# Fitting a nanobody to an acidic, partly hydrophobic face of RecX

How do you bind a surface where carboxylates sit right beside greasy side chains? That is the problem at this site on the regulatory protein RecX from a Tissierellia bacterium. Target residues D42, D79, D82 and E85 lie among leucines, a valine and several aromatic rings. Covering the nonpolar parts is generally favorable, but taking water away from an acid costs energy unless the binder supplies a hydrogen bond or a positive charge in return.

The target sequence: MIEKTEWTSKGVKITLQGEEYLIHTKAYLEANVCEGQEVDLDALLLRSGYYYGLEKAEGYLIRGLRTRKQLADYLLARDFVDPLESILDFLEEMGLINDLEYARVYYEQERRHRGSYAIIQRLRQRGVASAVLAKIEMQEDPKDVLEILLKKYSFWEDIDYKEEVKRKNFLLGRGFNHETINKAIKCAKNRKLEDKD

The starting nanobody, a 118-residue VHH: QVQLVESGGGLVQPGGSLRLSCVASGFTSSYTTQNWFRQAPGKEREFVAGVSIFSGGTYYADSVKGRFTVSRDDAKNTVYLQMNSLKPEDTGVYYCKRFYVQTYESLWGQGTQVTVSS

Predicted structure:
Amino acid sequence: MIEKTEWTSKGVKITLQGEEYLIHTKAYLEANVCEGQEVDLDALLLRSGYYYGLEKAEGYLIRGLRTRKQLADYLLARDFVDPLESILDFLEEMGLINDLEYARVYYEQERRHRGSYAIIQRLRQRGVASAVLAKIEMQEDPKDVLEILLKKYSFWEDIDYKEEVKRKNFLLGRGFNHETINKAIKCAKNRKLEDKD
Amino acid sequence: QVQLVESGGGLVQPGGSLRLSCVASGFTSSYTTQNWFRQAPGKEREFVAGVSIFSGGTYYADSVKGRFTVSRDDAKNTVYLQMNSLKPEDTGVYYCKRFYVQTYESLWGQGTQVTVSS
């Protein structure tokens, strides 16, 4: 039985059996209870945690795009363990988290600096499933790789096979595929010969 | 009043195991989460594992799933973290935390150092 209620800026404080509980205002109003009435305390606390956790999640989402995993990690770090799945499912249903859209934005931001292998691995680390990644067409542009090469290496005349392999391995380490690397290296050799002042 | 004391940390080689304990002294409410966090050098504190209040289910960070197991012994007011197949990236200070759902207040332990190196 609810013995006492106190409305505050943080929520509704209720007293049951001499113990105080802070309940989210929306959860209290949903329960449609008042002083002198019985309440299912476990259900009320779970619903209260859902609304407090949702507020935290919304604040996190205002500051940028997040994967489902990033949001889960954020909520777990703030002790929203019990309402976790309900909050995540709701936000996905509303379109406020979407791992496919996250991956598309991430790809466009990173494609000039990283090859597809590196981007895929980084997206997997952020919690984007392989089935979602398969929906993204990742087309490497040899011009992006050429710019990397020309900034890093100024000497292109008469490089031996060992030096060429070293330069290819540098680009493989950035996750670019062999076809893109070979095209860019060929372009760099020809461009330095053509770029005469 | 209520204090959380972690133990069981130490130096271990990669592939080894450790078992952390967190003992609470004082009264505990049934509306309290019991979670493990860790902090690697130069990084922010991160969630590792926890136990749900209402379902009793366990939750794990992806980086430890399948290797770590959280459990409780309510008679001893103790929470355990069994850490198997340890990797160098598991190195850090491990903290237990209680979160009181009735007040939304937190209590942290002092932490125990875990170092995984060859």
């Amino acid at each position: 039985m609810i013995e006492k209620t106190e409305w505050t800026s943080k929520g509704v404080k209720i007293t049951l059996q001499g113990e105080e509980y802070l309940i989210h205002t929306k959860a209290y109003l949903e329960a449609n209870v008042c002083e002198g009435q019985e309440v299912d305390l476990d259900a009320l606390l779970l619903r209260s945690g859902y609304y407090y956790g949702l507020e935290k999640a919304e604040g996190y989402l205002i500051r940028g795009l997040r994967t489902r995993k990033q949001l889960a990690d954020y909520l777990l770090a703030r002790d929203f363990v019990d309402p976790l799945e309900s909050i995540l499912d709701f936000l996905e249903e509303m379109g406020l988290i979407n791992d496919l859209e996250y991956a598309r934005v991430y790809y466009e931001q990173e494609r000039r600096h990283r090859g597809s292998y590196a981007i895929i691995q980084r997206l997997r680390q952020r919690g984007v499933a392989s089935a979602v990644l398969a929906k993204i067409e990742m087309q490497e542009d040899p011009k992006d790789v050429l710019e990397i090469l020309l900034k890093k290496y100024s000497f292109w005349e008469d490089i031996d096979y060992k030096e060429e392999v070293k330069r290819k391995n540098f680009l493989l380490g950035r996750g670019f595929n062999h076809e893109t690397i070979n095209k860019a290296i060929k372009c760099a050799k020809n461009r330095k010969l053509e770029d005469k002042d | 009043q209520v204090q959380l004391v972690e133990s069981g940390g130490g130096l271990v080689q990669p592939g080894g195991s450790l078992r952390l304990s967190c003992v609470a002294s004082g009264f505990t409410s049934s509306y309290t989460t019991q979670n493990w966090f860790r902090q690697a050098p130069g990084k922010e504190r991160e969630f590792v594992a926890g136990v749900s209040i209402f379902s009793g289910g366990t939750y794990y960070a992806d980086s430890v799933k399948g290797r770590f197991t959280v459990s409780r012994d309510d008679a001893k007011n103790t929470v355990y973290l069994q850490m198997n197949s340890l990797k160098p990236e598991d190195t850090g200070v491990y903290y237990c935390k209680r979160f009181y759902v009735q007040t939304y207040e937190s209590l942290w332990g002092q932490g125990t150092q875990v170092t995984v190196s060859s």

All structures and binding effects here are model predictions, so don't take them as experimental results. Numbering runs sequentially along each chain and follows no antibody scheme. Each trial mutates the template, meaning the best design so far, and is compared with it.

## 1. Q102→N

Binder Q102, in CDR3, rests against target Y21 and makes a backbone-to-backbone hydrogen bond with target L22. In summary, Q102→N is predicted to be a neutral change, so the template stays.

N102 keeps both interactions. A main-chain bond doesn't directly involve the side chain, and the shorter amide still reaches the ring, which probably explains the tie.

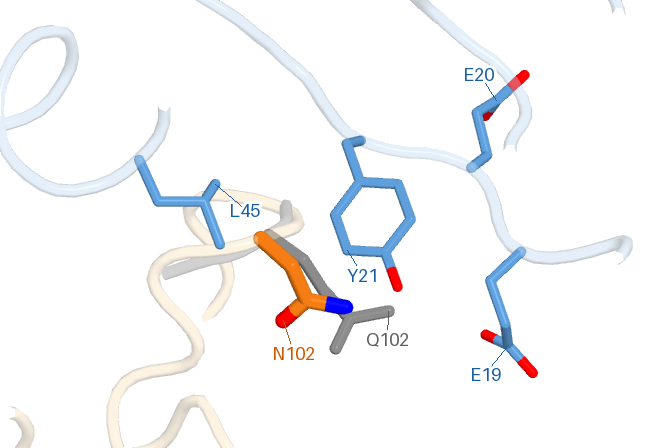
Q102→N near target E19, E20, Y21 and L45, with the old side chain gray, the new one orange and target residues blue. Throughout, dashed lines are the polar contacts of just the one model drawn; the discussion ignores those that don't recur across predictions.

## 2. F99→S

Binder F99, also in CDR3, lays its ring against target D79. For binding to the target, F99→S is predicted to be harmful, and it is dropped.

The variant has no reliably modelled binding arrangement, so there are no new contacts to inspect. Serine could in principle donate a hydrogen bond to aspartate, but it fills far less space. The ring's bulk may be needed to cover the target or to support the loop.

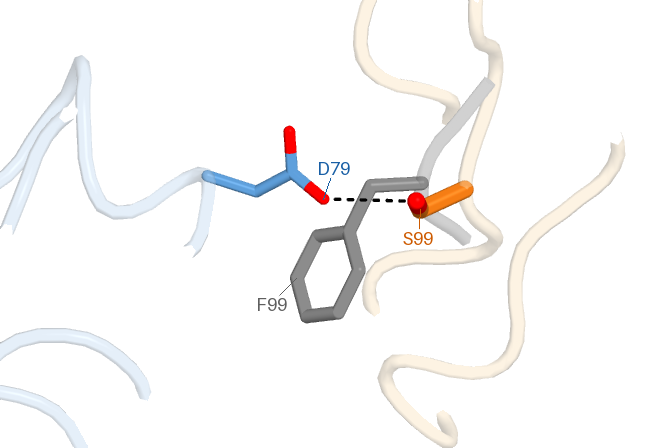
F99→S and target D79.

## 3. F54→L + Y104→R

Binder F54, in CDR2, contacts target D42, L45, L46 and D82, and its backbone hydrogen-bonds to D82. Binder Y104, in CDR3, leans on target Y52 and hydrogen-bonds to target S48 and the backbone of G49. The double mutant's predicted affinity sinks far below the template's, so the pair is discarded.

Again the complex can't be modelled with confidence. Two well-connected aromatic residues disappear together, and this trial alone can't tell us which loss matters.

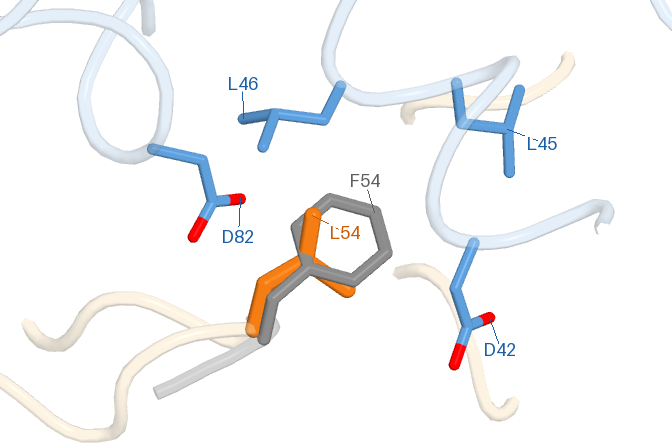
F54→L, with target D42, L45, L46 and D82.

## 4. Y31→W

Binder Y31, in CDR1, nestles among target Y21, L41, D42 and L45 and hydrogen-bonds to D42. With Y31→W, affinity is expected to fall sharply, and the tyrosine stays.

No dependable placement emerges for this variant. Tyrosine suits a mixed site because its ring covers the leucines while its hydroxyl can satisfy the acid. Tryptophan is larger and carries its donor elsewhere, so it plausibly upsets both the fit and the bond.

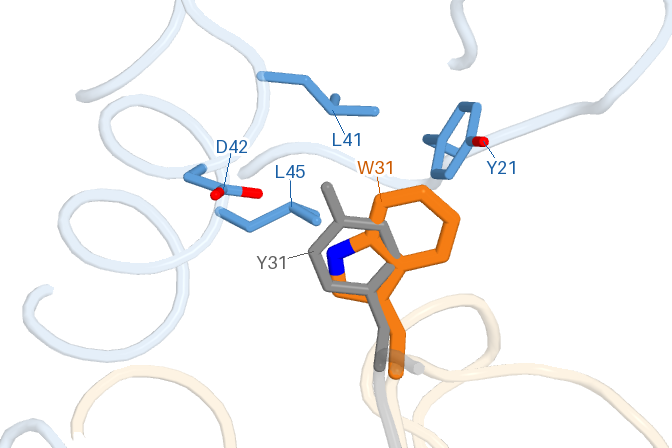
Y31→W among target Y21, L41, D42 and L45.

## 5. Y104→R

Now position 104 changes alone, replacing the binder tyrosine that touches target S48, G49 and Y52. The predicted effect of Y104→R is favorable for binding, and this variant becomes the template.

R104 still lies against target Y52 but makes neither of the old hydrogen bonds, so the contacts alone don't explain the gain. A long, flexible, polar side chain may simply settle more comfortably beside that ring. The result also points to F54→L as the likely trouble in trial 3.

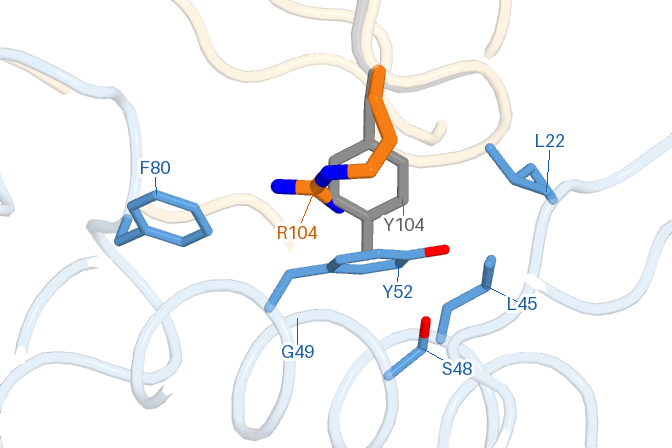
Y104→R, with target L22, L45, S48, G49, Y52 and F80.

## 6. T33→V

Binder T33, in CDR1, only grazes target D79. On balance, T33→V is a predicted improvement, and it joins the template.

V33 sits against target V81. Threonine and valine have nearly the same shape, so the mutation essentially trades a hydroxyl for a methyl. The likely benefit is a nonpolar contact in place of a polar group that had no steady hydrogen bond to the target.

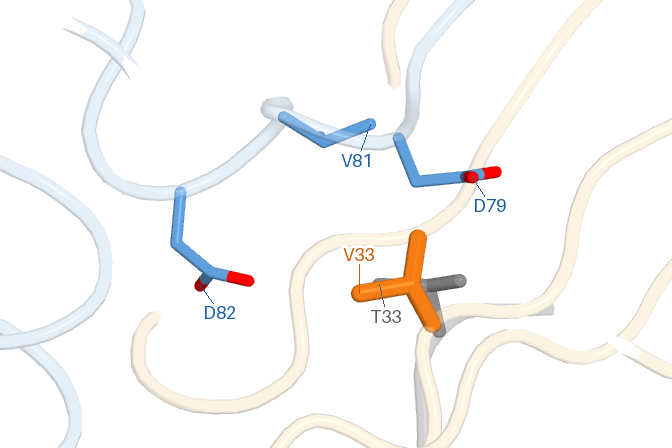
T33→V beside target D79, V81 and D82.

## 7. I53→Y + F54→Y

Binder I53 and F54 both touch target D82 and hydrogen-bond to it through their backbones, and F54 also reaches target D42, L45 and L46. As far as predicted binding goes, the pair is inconsequential, and the template is unchanged.

Both backbone bonds survive. Y53 still touches D82 and adds a hydrogen bond to the backbone of target L46, while Y54 keeps only L46 among its packing partners. Gains and losses may cancel, though the two mutations can't be separated.

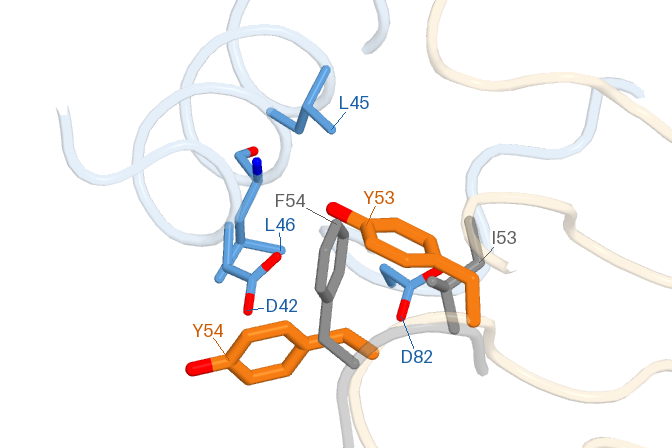
I53→Y + F54→Y, with target D42, L45, L46 and D82.

## 8. F54→I + Y59→D

Binder F54 spans target D42, L45, L46 and D82, while Y59, further along CDR2, covers target L76, V81 and L84. This variant's computed affinity falls well below the template's by a large margin, and neither mutation is kept.

The prediction gives no trustworthy complex. An aspartate at 59 would put negative charge against a nonpolar patch flanked by acids, and isoleucine may not fill the space of the ring at 54. Either or both could be responsible.

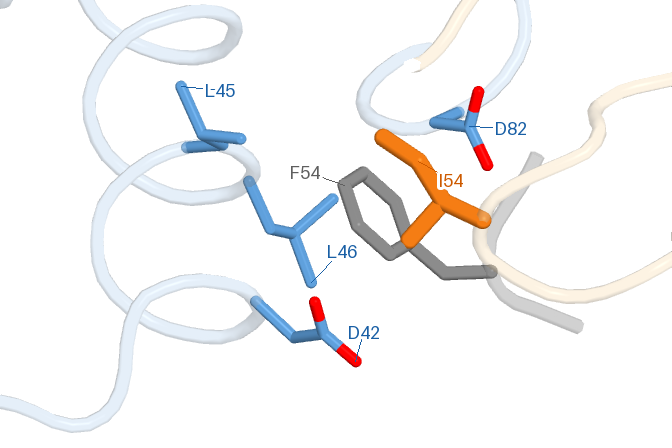
F54→I, with the variant laid onto the earlier design's pose, near target D42, L45, L46 and D82.

## 9. S30→K + V101→L

Binder S30, in CDR1, has no persistent contact with the target, and V101, in CDR3, touches target L45. With both mutations, affinity is expected to increase, so the pair goes into the template.

K30 forms a salt bridge with target D42. L101 keeps the contact with L45, while binder F54 loses its own. Pairing an idle position with a nearby acid is an appealing explanation, but the larger leucine could contribute too.

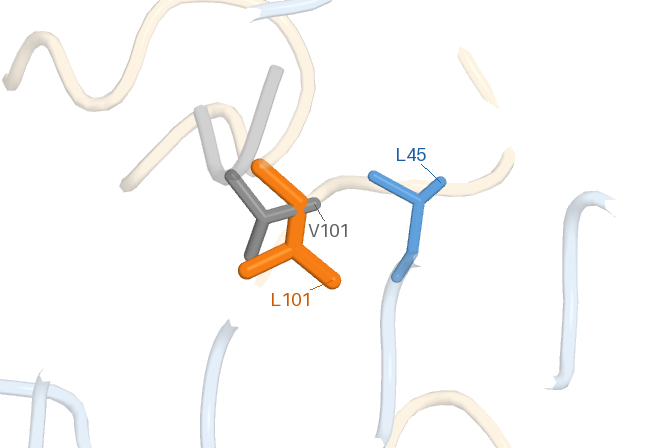
V101→L against target L45.

## 10. I53→L + G57→R

Binder I53 hydrogen-bonds through its backbone to target D82, and G57, also in CDR2, makes no steady contact. The modelled effect of the pair is favorable for binding, and both are carried forward.

R57 runs along target V81 and forms a salt bridge with target E85. That suits arginine, with its hydrocarbon stem and charged tip, although neither mutation is tested alone. L53 has no lasting target contact.

The surroundings shift as well. Binder S55 gains a hydrogen bond to target D82 as F54 loses its backbone bond there, and framework F47 picks up target A77. Binder Y59 and L101 let go of target L84 and L45, respectively.

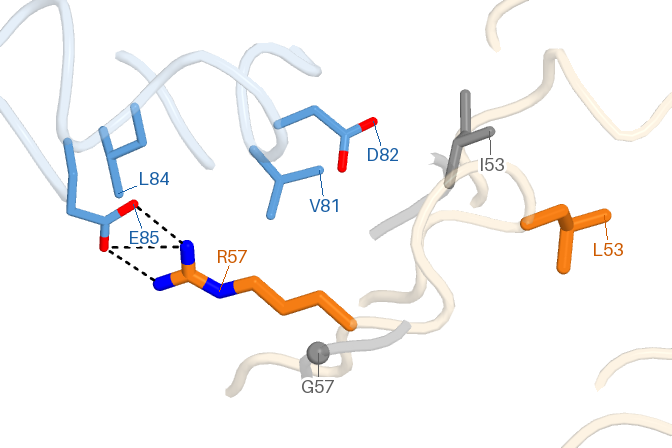
I53→L + G57→R, with target V81, D82, L84 and E85.

## 11. T32→S + R104→Q

Binder T32, in CDR1, doesn't consistently touch the target, while R104 rests on target Y52. Overall, the prediction is a neutral change, so the template stands.

S32 is just as disengaged. Q104 touches target L22 as well as Y52, and binder Y31 gains a contact with target Y21. The tie suggests that position 104 doesn't need a positive charge.

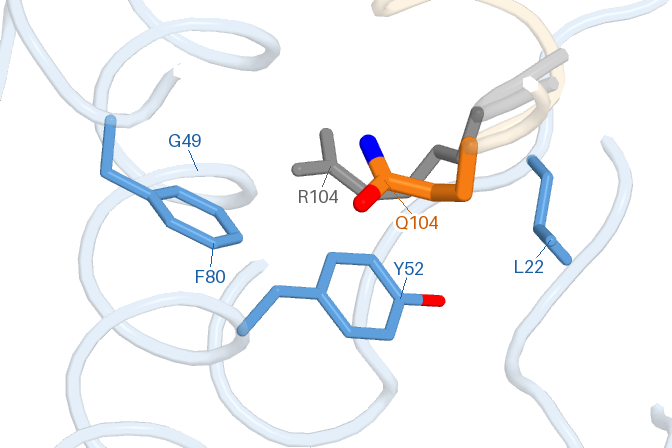
R104→Q, with target L22, G49, Y52 and F80.

## 12. L53→G + R104→Q

Binder L53 has no stable partner on the target, and R104 again starts against target Y52. For binding, this combination is predicted to make little difference, and it isn't adopted.

G53 makes no steady contact either, and Q104 holds on to Y52. Glutamine has now been tolerated with two different partners. Removing the side chain at 53 at no apparent cost also hints that R57 was the more useful half of trial 10.

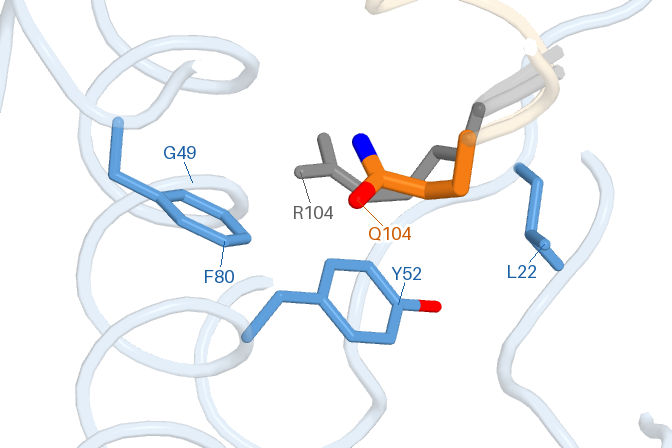
R104→Q in this variant, beside target L22, G49, Y52 and F80.

## 13. F54→V + Y59→H

By now binder F54 packs only against target D42 and D82, and Y59 against target L76 and V81. The variant's predicted affinity stays about level with the template's, so nothing is carried forward.

V54 just brushes D82, H59 retains both of the tyrosine's contacts, and binder S52 gains one with target V81. Histidine's ring seems an adequate substitute at 59.

Why is valine tolerated at 54 when the leucine and isoleucine variants fared so badly? The partner mutations differ, and so does the template. F54 has already left the target's leucines, and the added salt bridges may make its ring less important.

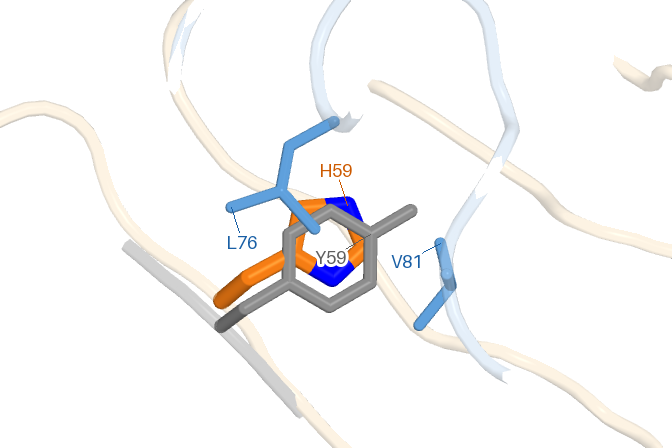
Y59→H against target L76 and V81.

## 14. S55→G + R104→A

Binder S55 hydrogen-bonds to target D82, and R104 lies on target Y52. With these two mutations, affinity is expected to drop steeply, and the template is retained.

Neither G55 nor A104 keeps a steady contact. Binder S52 also loses its bond to D82, and F47 leaves target A77. The backbones of binder L53 and F54 now bond to D82, and Y59 regains target L84, but these apparently don't compensate. The damage could come from losing the serine bonds, from uncovering target Y52, or from both.

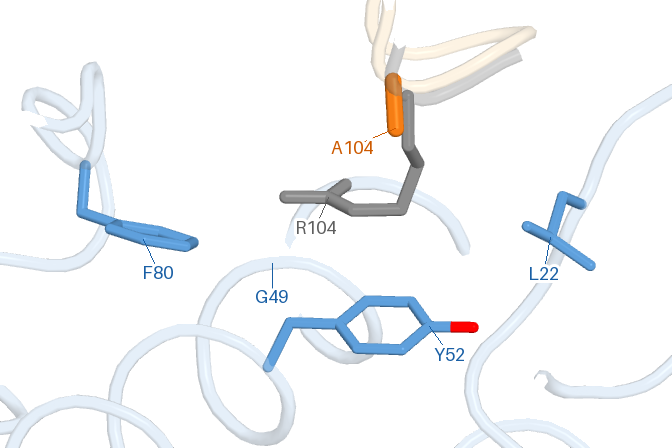
R104→A, with target L22, G49, Y52 and F80.

## 15. N35→L

Binder N35, in CDR1, hydrogen-bonds to target D79 and to the backbone of target L76. The predicted effect of N35→L is neutral for binding, and the asparagine stays.

L35 packs against D79 without either bond. Meanwhile binder Y59 gains contact with target L84 and a hydrogen bond to E85, and F47 loses target A77. These adjustments may offset the missing bonds, so a polar contact isn't automatically essential.

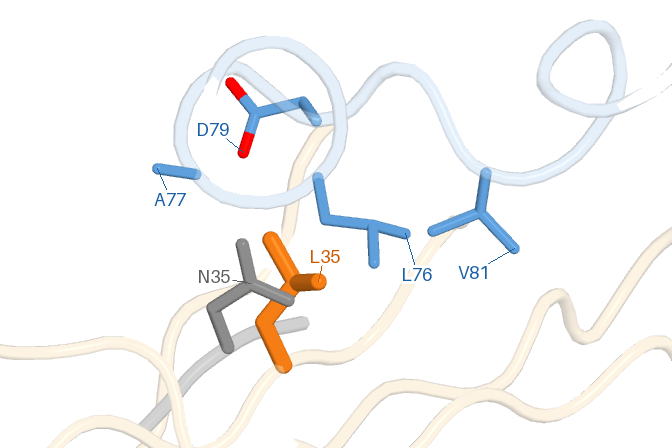
N35→L, with target L76, A77, D79 and V81.

## 16. S52→L

Binder S52, in CDR2, hydrogen-bonds to target D82. In short, S52→L is a predicted setback, and it isn't kept.

L52 presses against D82, and binder S55 loses its bond to that acid too. Other contacts reshuffle: binder F47 moves from target A77 to V81, Y59 trades target L76 for D82, and Y31 gains target Y21. The likely cost is covering a carboxylate while removing its hydrogen-bond partners. In trial 15, by comparison, target D79 still had binder K97 to pair with.

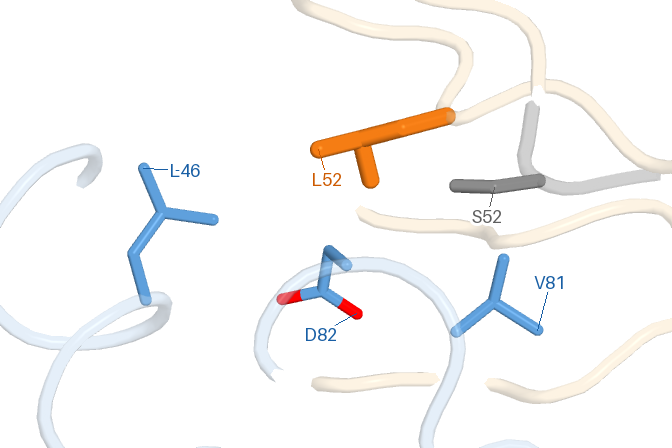
S52→L near target L46, V81 and D82.

## 17. Y59→L + Q102→V

Binder Y59 covers target L76 and V81. Binder Q102 now hydrogen-bonds to target E19 and the backbone of E20, besides its original contacts with Y21 and L22. The pair is predicted to be harmful to binding, and the template holds.

V102 keeps the Y21 contact and the main-chain bond to L22 but loses the other bonds. L59 touches V81 and L84 instead of L76. Binder R57 gains a bond to the backbone of target D82, and R104 reaches target F80. In the framework, F47 loses target A77 and D62 loses its salt bridge with target K69. Losing the amide at 102 or the ring at 59 could each explain the decline.

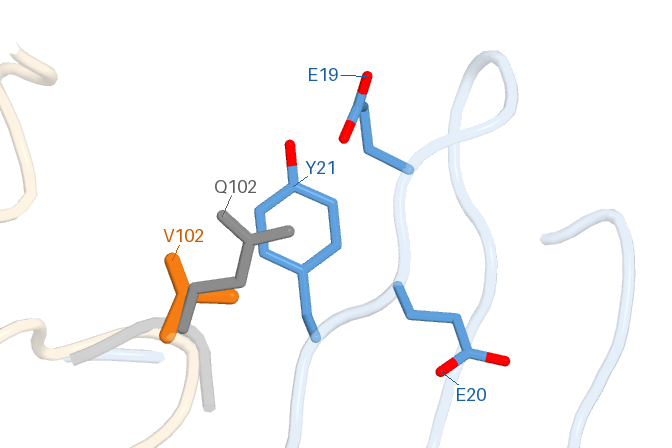
Q102→V beside target E19, E20 and Y21.

## The resulting design

The best design is the template from trial 10, carrying S30→K + T33→V + I53→L + G57→R + V101→L + Y104→R. Its interface is modelled with confidence, and it is predicted to bind far better than the starting nanobody.

The final sequence: QVQLVESGGGLVQPGGSLRLSCVASGFTSKYTVQNWFRQAPGKEREFVAGVSLFSGRTYYADSVKGRFTVSRDDAKNTVYLQMNSLKPEDTGVYYCKRFYLQTRESLWGQGTQVTVSS

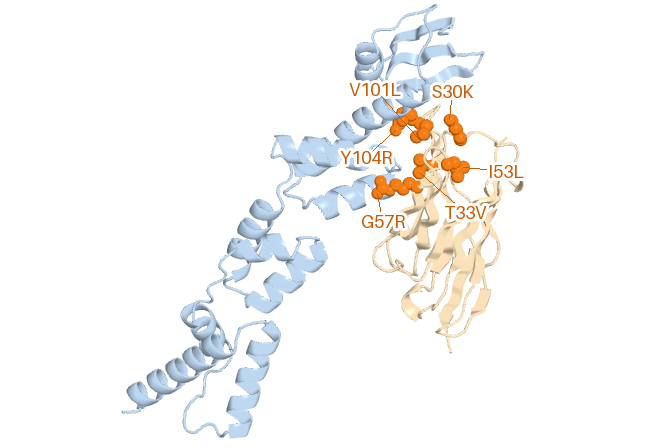
The whole final complex, with the target pale blue, the binder pale orange and the side chains that differ from the start as orange spheres.

## What this target wants from a binder

The predictions favor giving the target's acids suitable partners. Binder K30 pairs with target D42, K97 with D79 and R57 with E85, while the small hydroxyl-bearing S52 and S55 serve D82. The target's K69 is met by binder D62.

Between those polar contacts, they favor well-fitted packing: tyrosine at binder 31, phenylalanine at 99 and valine at 33, with framework F37 and F47 against target A77. A ring at 59 and a long polar side chain at 104 look preferable, as does an amide at 102, though much of that evidence comes from paired mutations. Positions 32, 35 and 53 appear more forgiving. Position 54 seems to depend on context, with an aromatic residue the safer choice.

The changes to avoid, by these predictions, are enlarging binder 31 to tryptophan, shrinking 99 to serine and putting leucine at 52 against target D82. Be wary too of an acid at 59, or of stripping the side chains from 55 and 104 together.